Minibinder design against an Anaeramoeba flamelloides lipid transfer protein

A phenylalanine set between two prolines in a loop marks this site on the phosphatidylglycerol/phosphatidylinositol transfer protein of Anaeramoeba flamelloides. Beside the loop runs a largely hydrophobic stretch of strand. Every structure and binding effect described here was computed, not measured.

Target sequence, possibly one domain of the protein: MLKLLIVLLLVSTIYCKSWELCSSSEKDILTVKTVSIVPEPIQKGKNVTITFDGTLSEAIKDPANIHLEVYMSGIKIFTKDMDMCTAQNDVPCPISAGEHKLSQSFEVPAFVPTGEFTGKIVATNYDKKEVICIKFDEKIQG

Starting binder, 86 residues: VKKELLKMLKKLKKEIKKLIKKAEKKKKKSIKKQLEFMEKWVDSMEEYLEKVEDEEFEDEEEIDMFLQIYKNFLSTLKKMKKILEQ

Folding the sequences together gives this model.
């Protein structure tokens, strides 16, 4: 009984998520229940899909932005701004307030070396209010 | 464009290798490690460009990504060179 409890506690403490909310996320329009990143580890030359399951406190309207920053070993690799409303595959803007399961896919270039990458994704609404901000620490293999 | 990018990457790699030697001499382990990661990046970018056909490397978004990485690395090397030269 006690040995099983110790194993369960160790398993729960070993599971580290590859992402966390930014300190600014208290006022975010999107309240996240779950975030999934598929696949893990990320495969170079393949797609990675990020899915947010959560609740929007207000509508997302055009123009809305996604800002990506990527680093490796503390070195800035690149940044990218994307139009959130045209980047959505399944749901056109305006995206109504309420519960949503929102997905975004990215192609990982084949020329990216294997290794650990860190970065930040910030989504902002038409009025510059923050929709969500996450920081990530992911491995790329292939 | 491919030939021009390879030429730029070759020059960049030369400078990276010079600074790796300086970082070793000055015993700056953290800077040396970062320079080795940058060299790994340049090697991967060169390998990719050598494999693709000229006609296949015309995507404006992909070219812009290569140029952004090059610019960021060049800026980083300037800062590291300054630190290593004091």
């Amino acid at each position: 009984m006690l040995k099983l409890l110790i194993v369960l506690l160790l398993v729960s403490t070993i599971y580290c998520k590859s992402w966390e909310l930014c300190s600014s996320s208290e006022k975010d329009i999107l309240t996240v229940k779950t975030v999934s990143i598929v696949p893990e580890p990320i495969q170079k030359g393949k797609n990675v899909t990020i899915t947010f399951d959560g609740t929007l406190s207000e509508a997302i309207k055009d123009p809305a932005n996604i800002h990506l920053e990527v680093y490796m070993s503390g070195i800035k690799i690149f940044t990218k701004d994307m139009d959130m409303c045209t980047a959505q595959n399944d749901v056109p803007c305006p995206i109504s307030a309420g519960e949503h399961k929102l997905s975004q896919s990215f192609e990982v270039p084949a020329f990216v070396p294997t290794g650990e990458f860190t970065g930040k994704i910030v989504a902002t609404n038409y009025d510059k209010k923050e929709v969500i901000c996450i920081k990530f620490d992911e491995k790329i293999q292939g | 464009v491919k030939k021009e990018l390879l030429k730029m990457l070759k020059k960049l790699k030369k400078e990276i290798k010079k600074l790796i030697k300086k970082a070793e001499k000055k015993k700056k382990k953290s800077i040396k490690k970062q320079l080795e990661f940058m060299e790994k990046w340049v090697d991967s970018m060169e390998e990719y460009l050598e494999k693709v056909e000229d006609e296949e490397f015309e995507d404006e978004e992909e070219i812009d990504m290569f140029l952004q990485i090059y610019k960021n690395f060049l800026s980083t090397l300037k800062k590291m060179k300054k630190i290593l030269e004091q």

The binder's second and third helices lay across the target's strand residues Ile75 to Thr79 and its loop from Pro109 to Thr114, which includes that phenylalanine, Phe111. Each mutant was built on and compared with the baseline, the best design up to that point. All changes were in the binder.

Mutant 1 was p.Met38His/p.Glu61Lys/p.Met65Leu. Met38 had rested on target Ile75, Glu61 had formed a salt bridge with target Lys80, and Met65 had covered target Phe78, Pro109 and Phe111. Compared with the baseline, the set produced far looser predicted binding and was dropped. His38 and Leu65 kept the old partners, but Lys61 found none, and the hydrogen bond from binder Gln34 to the target's Ser73 backbone disappeared. Binder Ser44 and Glu62 gained contacts with target Phe111, while binder Trp41 lost its own. Turning a salt bridge into a pair of like charges may have contributed, though no change was isolated.

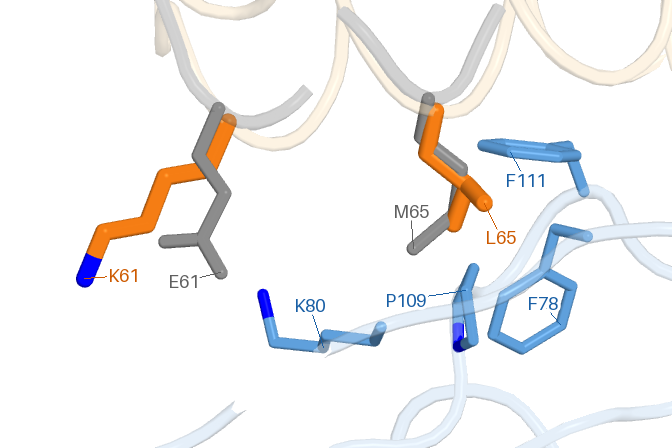
The p.Met65Leu and p.Glu61Lys changes with target Phe78, Lys80, Pro109 and Phe111, showing old side chains in gray, new ones in orange and target residues in blue. Each close-up shows one of several predicted models, with close polar atoms joined by dashes; the text follows the consensus of the predictions, so the two can differ.

Mutant 2 was p.Gln34Lys/p.Lys40Glu/p.Trp41Phe. Gln34 had touched target Ile75 and hydrogen-bonded to the Ser73 backbone, while Lys40 had lain on target Pro113 and bonded to the Thr114 backbone. Trp41 had spanned target Met72, Ile77, Phe111, Val112, Pro113 and Phe117. In this variant the modelled bond with the target was stronger, and it became the baseline. Phe41 reached the same residues as the tryptophan, and binder Ser44 gained a hydrogen bond to the target's Phe111 backbone. Lys34 kept only Ile75, and Glu40 hardly reached the loop. The smaller ring may have let the helix settle better, but the gain belonged to the three changes together.

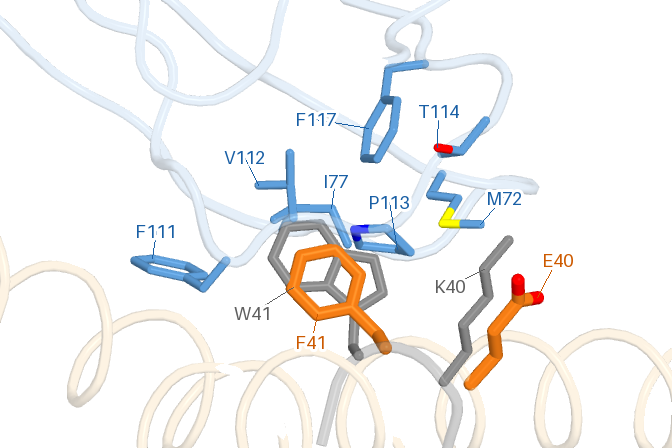
The p.Trp41Phe and p.Lys40Glu changes with target Met72, Ile77, Phe111 to Thr114, and Phe117.

Mutant 3 was p.Phe66Asp/p.Gln68Ile/p.Ile69Val, all in the third helix. Phe66 had leaned on target Phe111, and Ile69 on target Ile77 and Phe111. Gln68 had touched target Phe78 and hydrogen-bonded to both the backbone and side chain of Thr79. The predictions suggested a binder less potent than the baseline, so it was not kept. The new residues retained those packing partners, but isoleucine's side chain cannot hydrogen-bond, and the links to Thr79 were gone. Asp66 put a charge against an aromatic ring, and binder Glu61 now sat near the like-charged target Glu107. Any of these could have been costly.

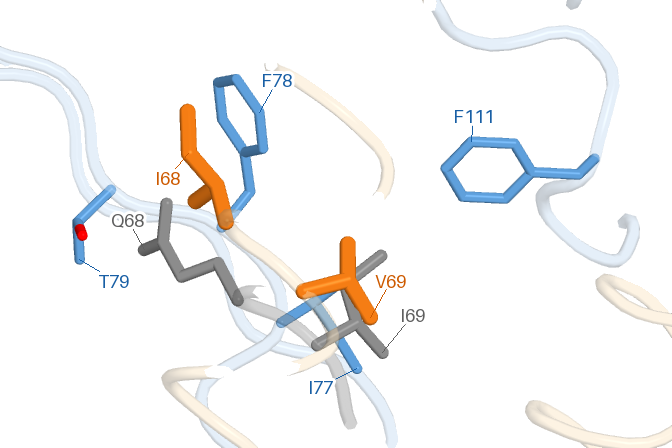
The p.Gln68Ile and p.Ile69Val changes with target Ile77, Phe78, Thr79 and Phe111.

Mutant 4 was p.Ile69Leu, at the residue that bridged target Ile77 in the strand and Phe111 in the loop. Predicted binding was sharply down against the baseline, and Ile69 stayed. Leu69 reached only Ile77, while binder Met65 lost target Phe111 and binder Phe41 lost target Phe117. Leucine matches isoleucine in size but branches one carbon farther out, so shape was probably the problem.

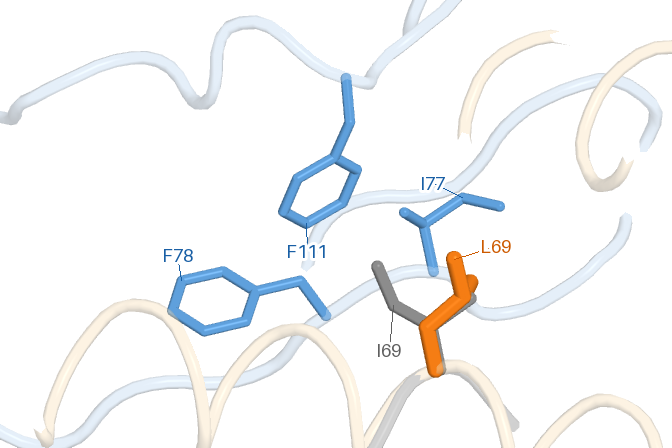
The p.Ile69Leu change with target Ile77, Phe78 and Phe111.

Mutant 5 was p.Tyr48Asn/p.Glu62Lys/p.Phe66His. All three original residues had touched target Phe111, and Tyr48 had also met Ala110. Basically, the set pushed computed binding far downward, and it was discarded. The binder adopted a different pose, with Asn48 on target Lys76 and both Lys62 and His66 on target Ile75. Making the surroundings of Phe111 so much more polar may have removed an anchor for the original pose.

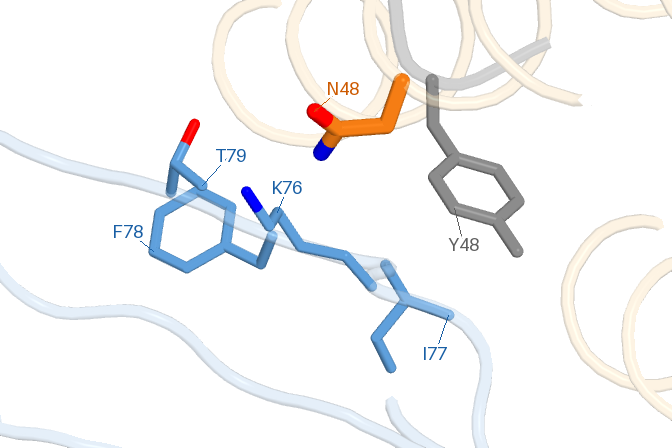
The p.Tyr48Asn change with target Lys76 to Thr79, the old binder laid onto the new pose.

Mutant 6 was p.Phe73Asp, replacing a ring that had lain across target Ile75 and Ile77. By prediction, this likely made a much looser binder, and the baseline stood. Asp73 held no lasting contact, binder Asn72 came away from target Lys76, and binder Phe41 came away from target Phe111. A short, charged side chain was presumably a poor cover for two isoleucines.

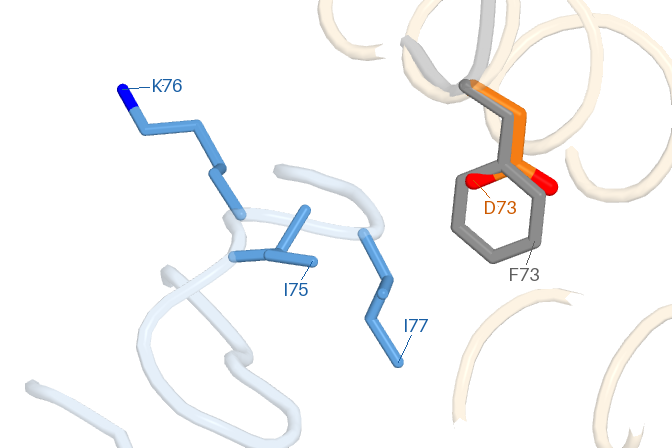
The p.Phe73Asp change with target Ile75, Lys76 and Ile77.

Mutant 7 was p.Ser30Glu, at a second-helix position with no regular contact with the target. It produced predicted binding about equivalent to the baseline's and was not adopted. Glu30 also stayed clear of the target, so its charge probably had nothing to act on.

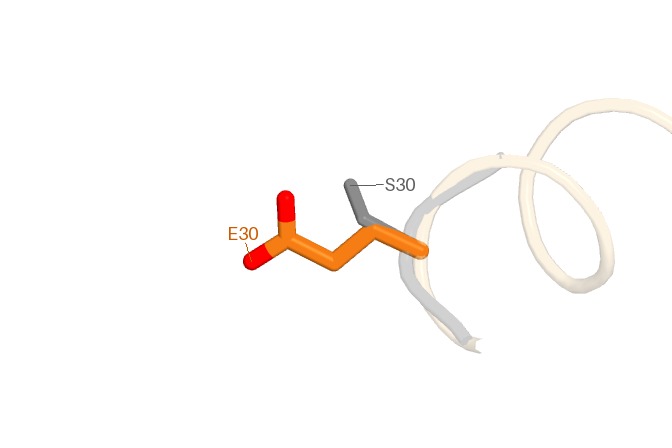
The p.Ser30Glu change, with no target residue near enough to be drawn.

Mutant 8 was p.Phe37Ala, where the ring had pressed against target Met72 and Ser73. The variant's computed bond with the target was stronger, making it the new baseline. Ala37 only grazed those residues, so the contacts did not explain the gain. The ring may have crowded this edge of the site, or alanine may have steadied the helix.

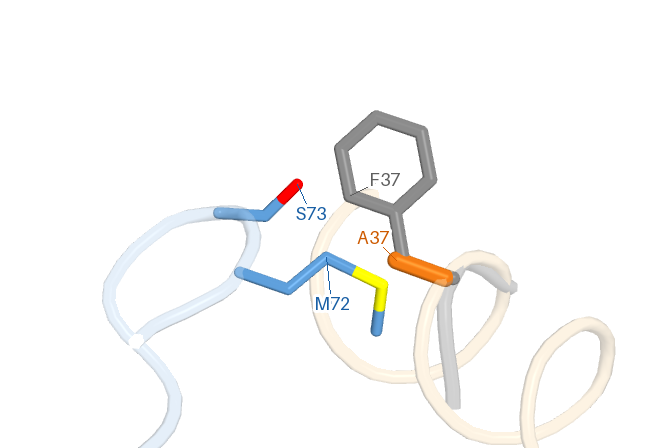
The p.Phe37Ala change with target Met72 and Ser73.

Mutant 9 was p.Glu40Tyr. The glutamate had scarcely brushed target Pro113 and Thr114. The change was predicted to render the binder more potent, and it was carried forward. Tyr40 lay against Pro113 and hydrogen-bonded to the Thr114 backbone, restoring the contacts of the original lysine. Aromatic rings pack well on proline, and tyrosine adds a hydrogen-bonding hydroxyl, a combination that probably suited this end of the loop.

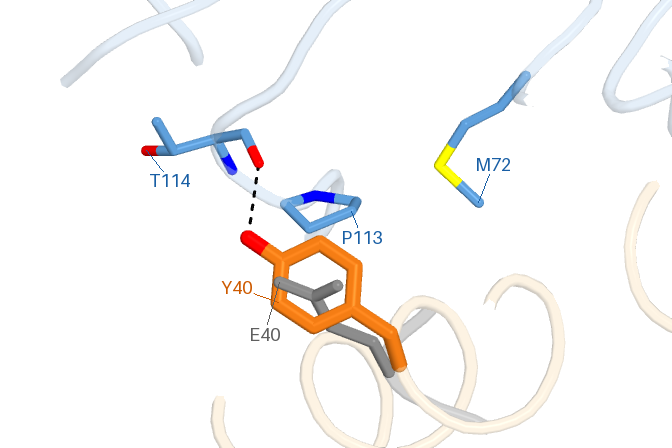
The p.Glu40Tyr change with target Met72, Pro113 and Thr114.

Mutant 10 was p.Met38Lys/p.Met45Ile/p.Glu62Tyr. Met38 had sat on target Ile75, Met45 had only skimmed target Phe111, and Glu62 had rested against that ring. Modelled binding was far down on the baseline, and the set was dropped. Lys38 stayed on Ile75, and Ile45 now met Phe111. Tyr62 touched target Pro109 and Phe111 and bonded to the Ala110 backbone. However, binder Phe66 lost Phe111 and binder Asn72 lost target Lys76. Crowding around Phe111 or a charge beside Ile75 could have outweighed the new contacts. As in mutant 1, Met38 had been replaced, but neither result could be pinned on it.

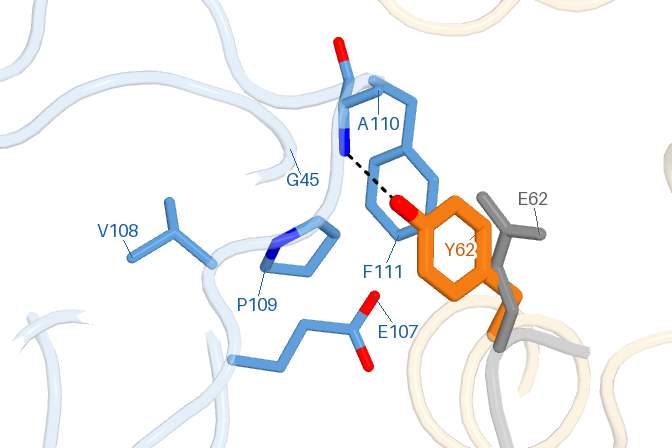
The p.Glu62Tyr change with target Glu107 to Phe111.

Mutant 11 was p.Ile69Val alone, again at the contact with target Ile77 and Phe111. Basically, it moved predicted binding nowhere, and isoleucine was retained. Val69 kept both partners and added target Phe78, while binder Ser44 lost a hydrogen bond to the target's Val112 backbone. Valine shares isoleucine's branch at the beta carbon, which may be why it fitted where leucine had not. This also pointed to the other two changes as the likelier trouble in mutant 3.

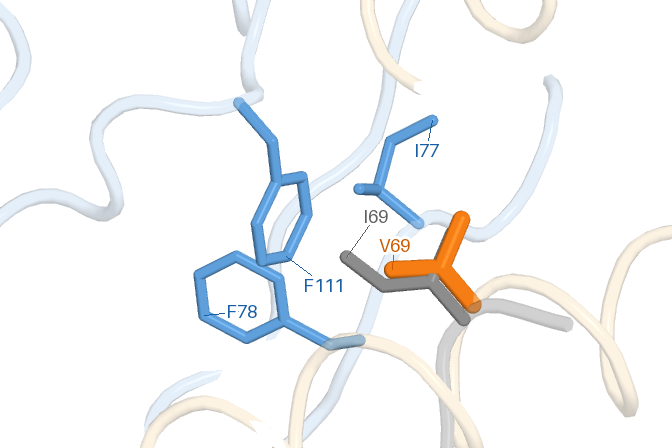
The p.Ile69Val change with target Ile77, Phe78 and Phe111.

Mutant 12 was p.Phe41Asn, replacing a ring in contact with target Met72, Ile77, Val112, Pro113 and Phe117. The model made this binder neither clearly tighter nor looser, and Phe41 remained. Asn41 touched only Pro113, binder Ala37 picked up target Met72, and binder Met65 lost target Pro109. The contacts did not explain why shedding so much packing cost so little. Evidently a residue with many neighbours was not necessarily essential.

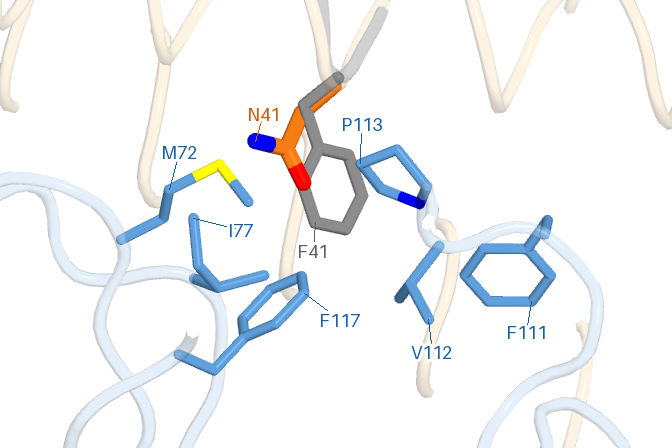
The p.Phe41Asn change with target Met72, Ile77, Phe111 to Pro113, and Phe117.

Mutant 13 was p.Tyr48Phe, at a residue lying against target Ala110 and Phe111. It gave roughly equivalent computed binding and was not taken up. Phe48 kept both contacts, suggesting that the hydroxyl added little to what the ring provided.

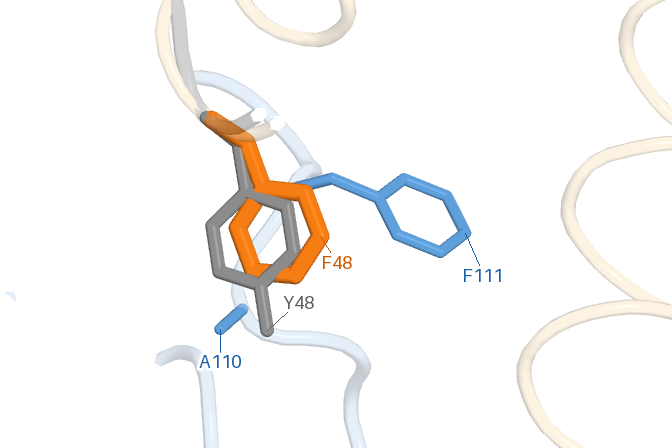
The p.Tyr48Phe change with target Ala110 and Phe111.

Mutant 14 was p.Met65Leu alone. In this baseline, Met65 had touched target Phe78 and Pro109. The variant's predicted bond with the target was about as strong as before, and methionine stayed. Leu65 kept both partners and added target Phe111, while binder Ser44 lost its bond to the target's Val112 backbone. Either hydrophobic side chain seemed adequate, which made this change an unlikely cause of the drop in mutant 1, although the baseline had since moved on.

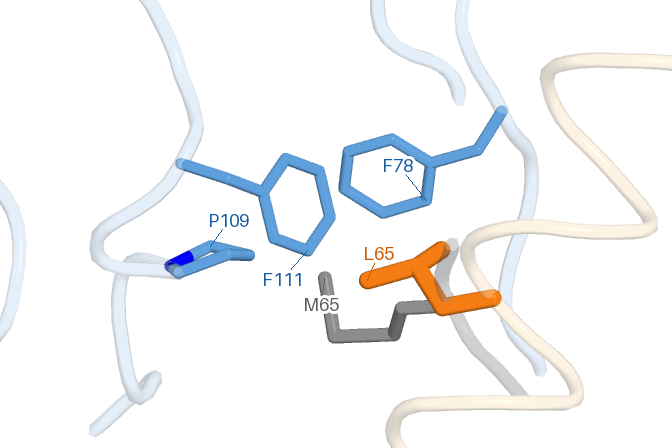
The p.Met65Leu change with target Phe78, Pro109 and Phe111.

Mutant 15 was p.Glu62Trp, where the glutamate had bordered target Phe111. The change was expected to leave the binder about equally potent, and it was not kept. Trp62 traded Phe111 for target Glu107, Pro109 and Ala110, with a hydrogen bond to Glu107, and binder Phe57 came into contact with Phe111. The extra contacts probably lay too far toward the rim to count for much.

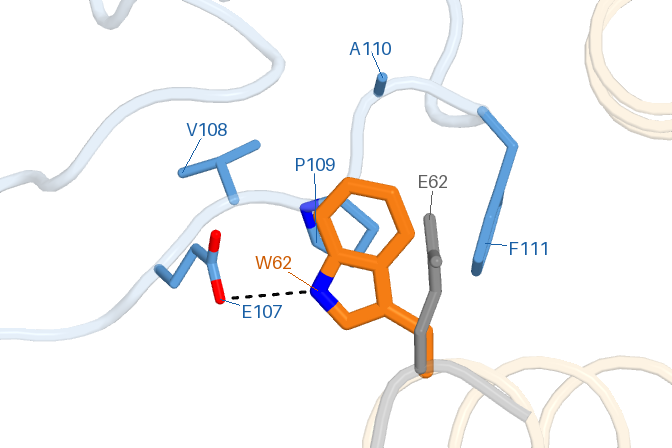
The p.Glu62Trp change with target Glu107 to Phe111.

Mutant 16 was p.Glu62Gln, removing the charge from that same neighbour of target Phe111. Predicted binding was essentially flat against the baseline, which stood. Gln62 kept the contact, and binder Phe57 again reached Phe111. With glutamate, glutamine and tryptophan faring alike, neither charge nor size appeared decisive here.

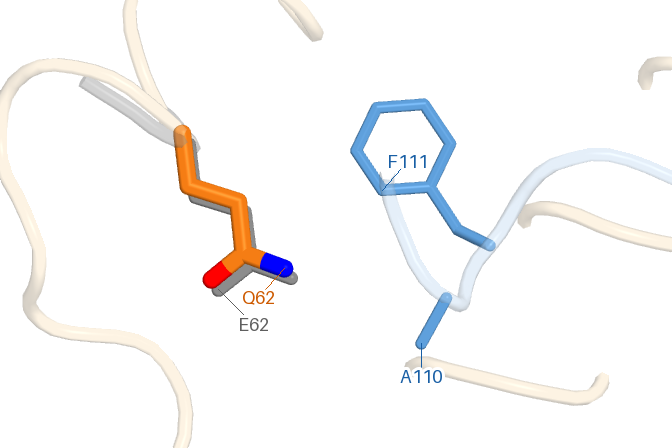
The p.Glu62Gln change with target Ala110 and Phe111.

The best design overall was mutant 9, which differed from the start by p.Gln34Lys/p.Phe37Ala/p.Lys40Tyr/p.Trp41Phe, all in the second helix. Its predicted binding was far better than the starting design's, and its interface was modelled with confidence.

Final binder: VKKELLKMLKKLKKEIKKLIKKAEKKKKKSIKKKLEAMEYFVDSMEEYLEKVEDEEFEDEEEIDMFLQIYKNFLSTLKKMKKILEQ

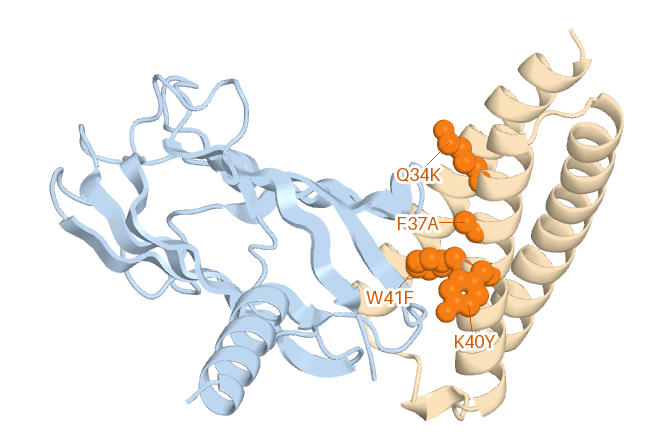
The whole final complex, with the target in pale blue, the binder in pale orange and the side chains that differ from the start as orange spheres.

Overall, the predictions favored hydrophobic cover over target Ile75, Ile77 and Phe111. The clearest requirements were a beta-branched isoleucine or valine at binder position 69 and phenylalanine over aspartate at 73. Around the target loop, they favored tyrosine over glutamate at binder 40 and accepted either tyrosine or phenylalanine at 48 and methionine or leucine at 65. At binder 37, alanine did better than a bulky ring.

The final binder also hydrogen-bonded to the target backbone through Ser44 along the loop and through Gln68 and Asn72 along the strand, though none of these was changed alone. Met38, Phe66 and Gln68 looked worth keeping, but only on evidence from combined changes. Binder positions 30, 41 and 62 tolerated the single changes tried. The predictions argued against leucine at 69, a charge in place of the ring at 73, and replacing several of the residues around target Phe111 with more polar ones at once.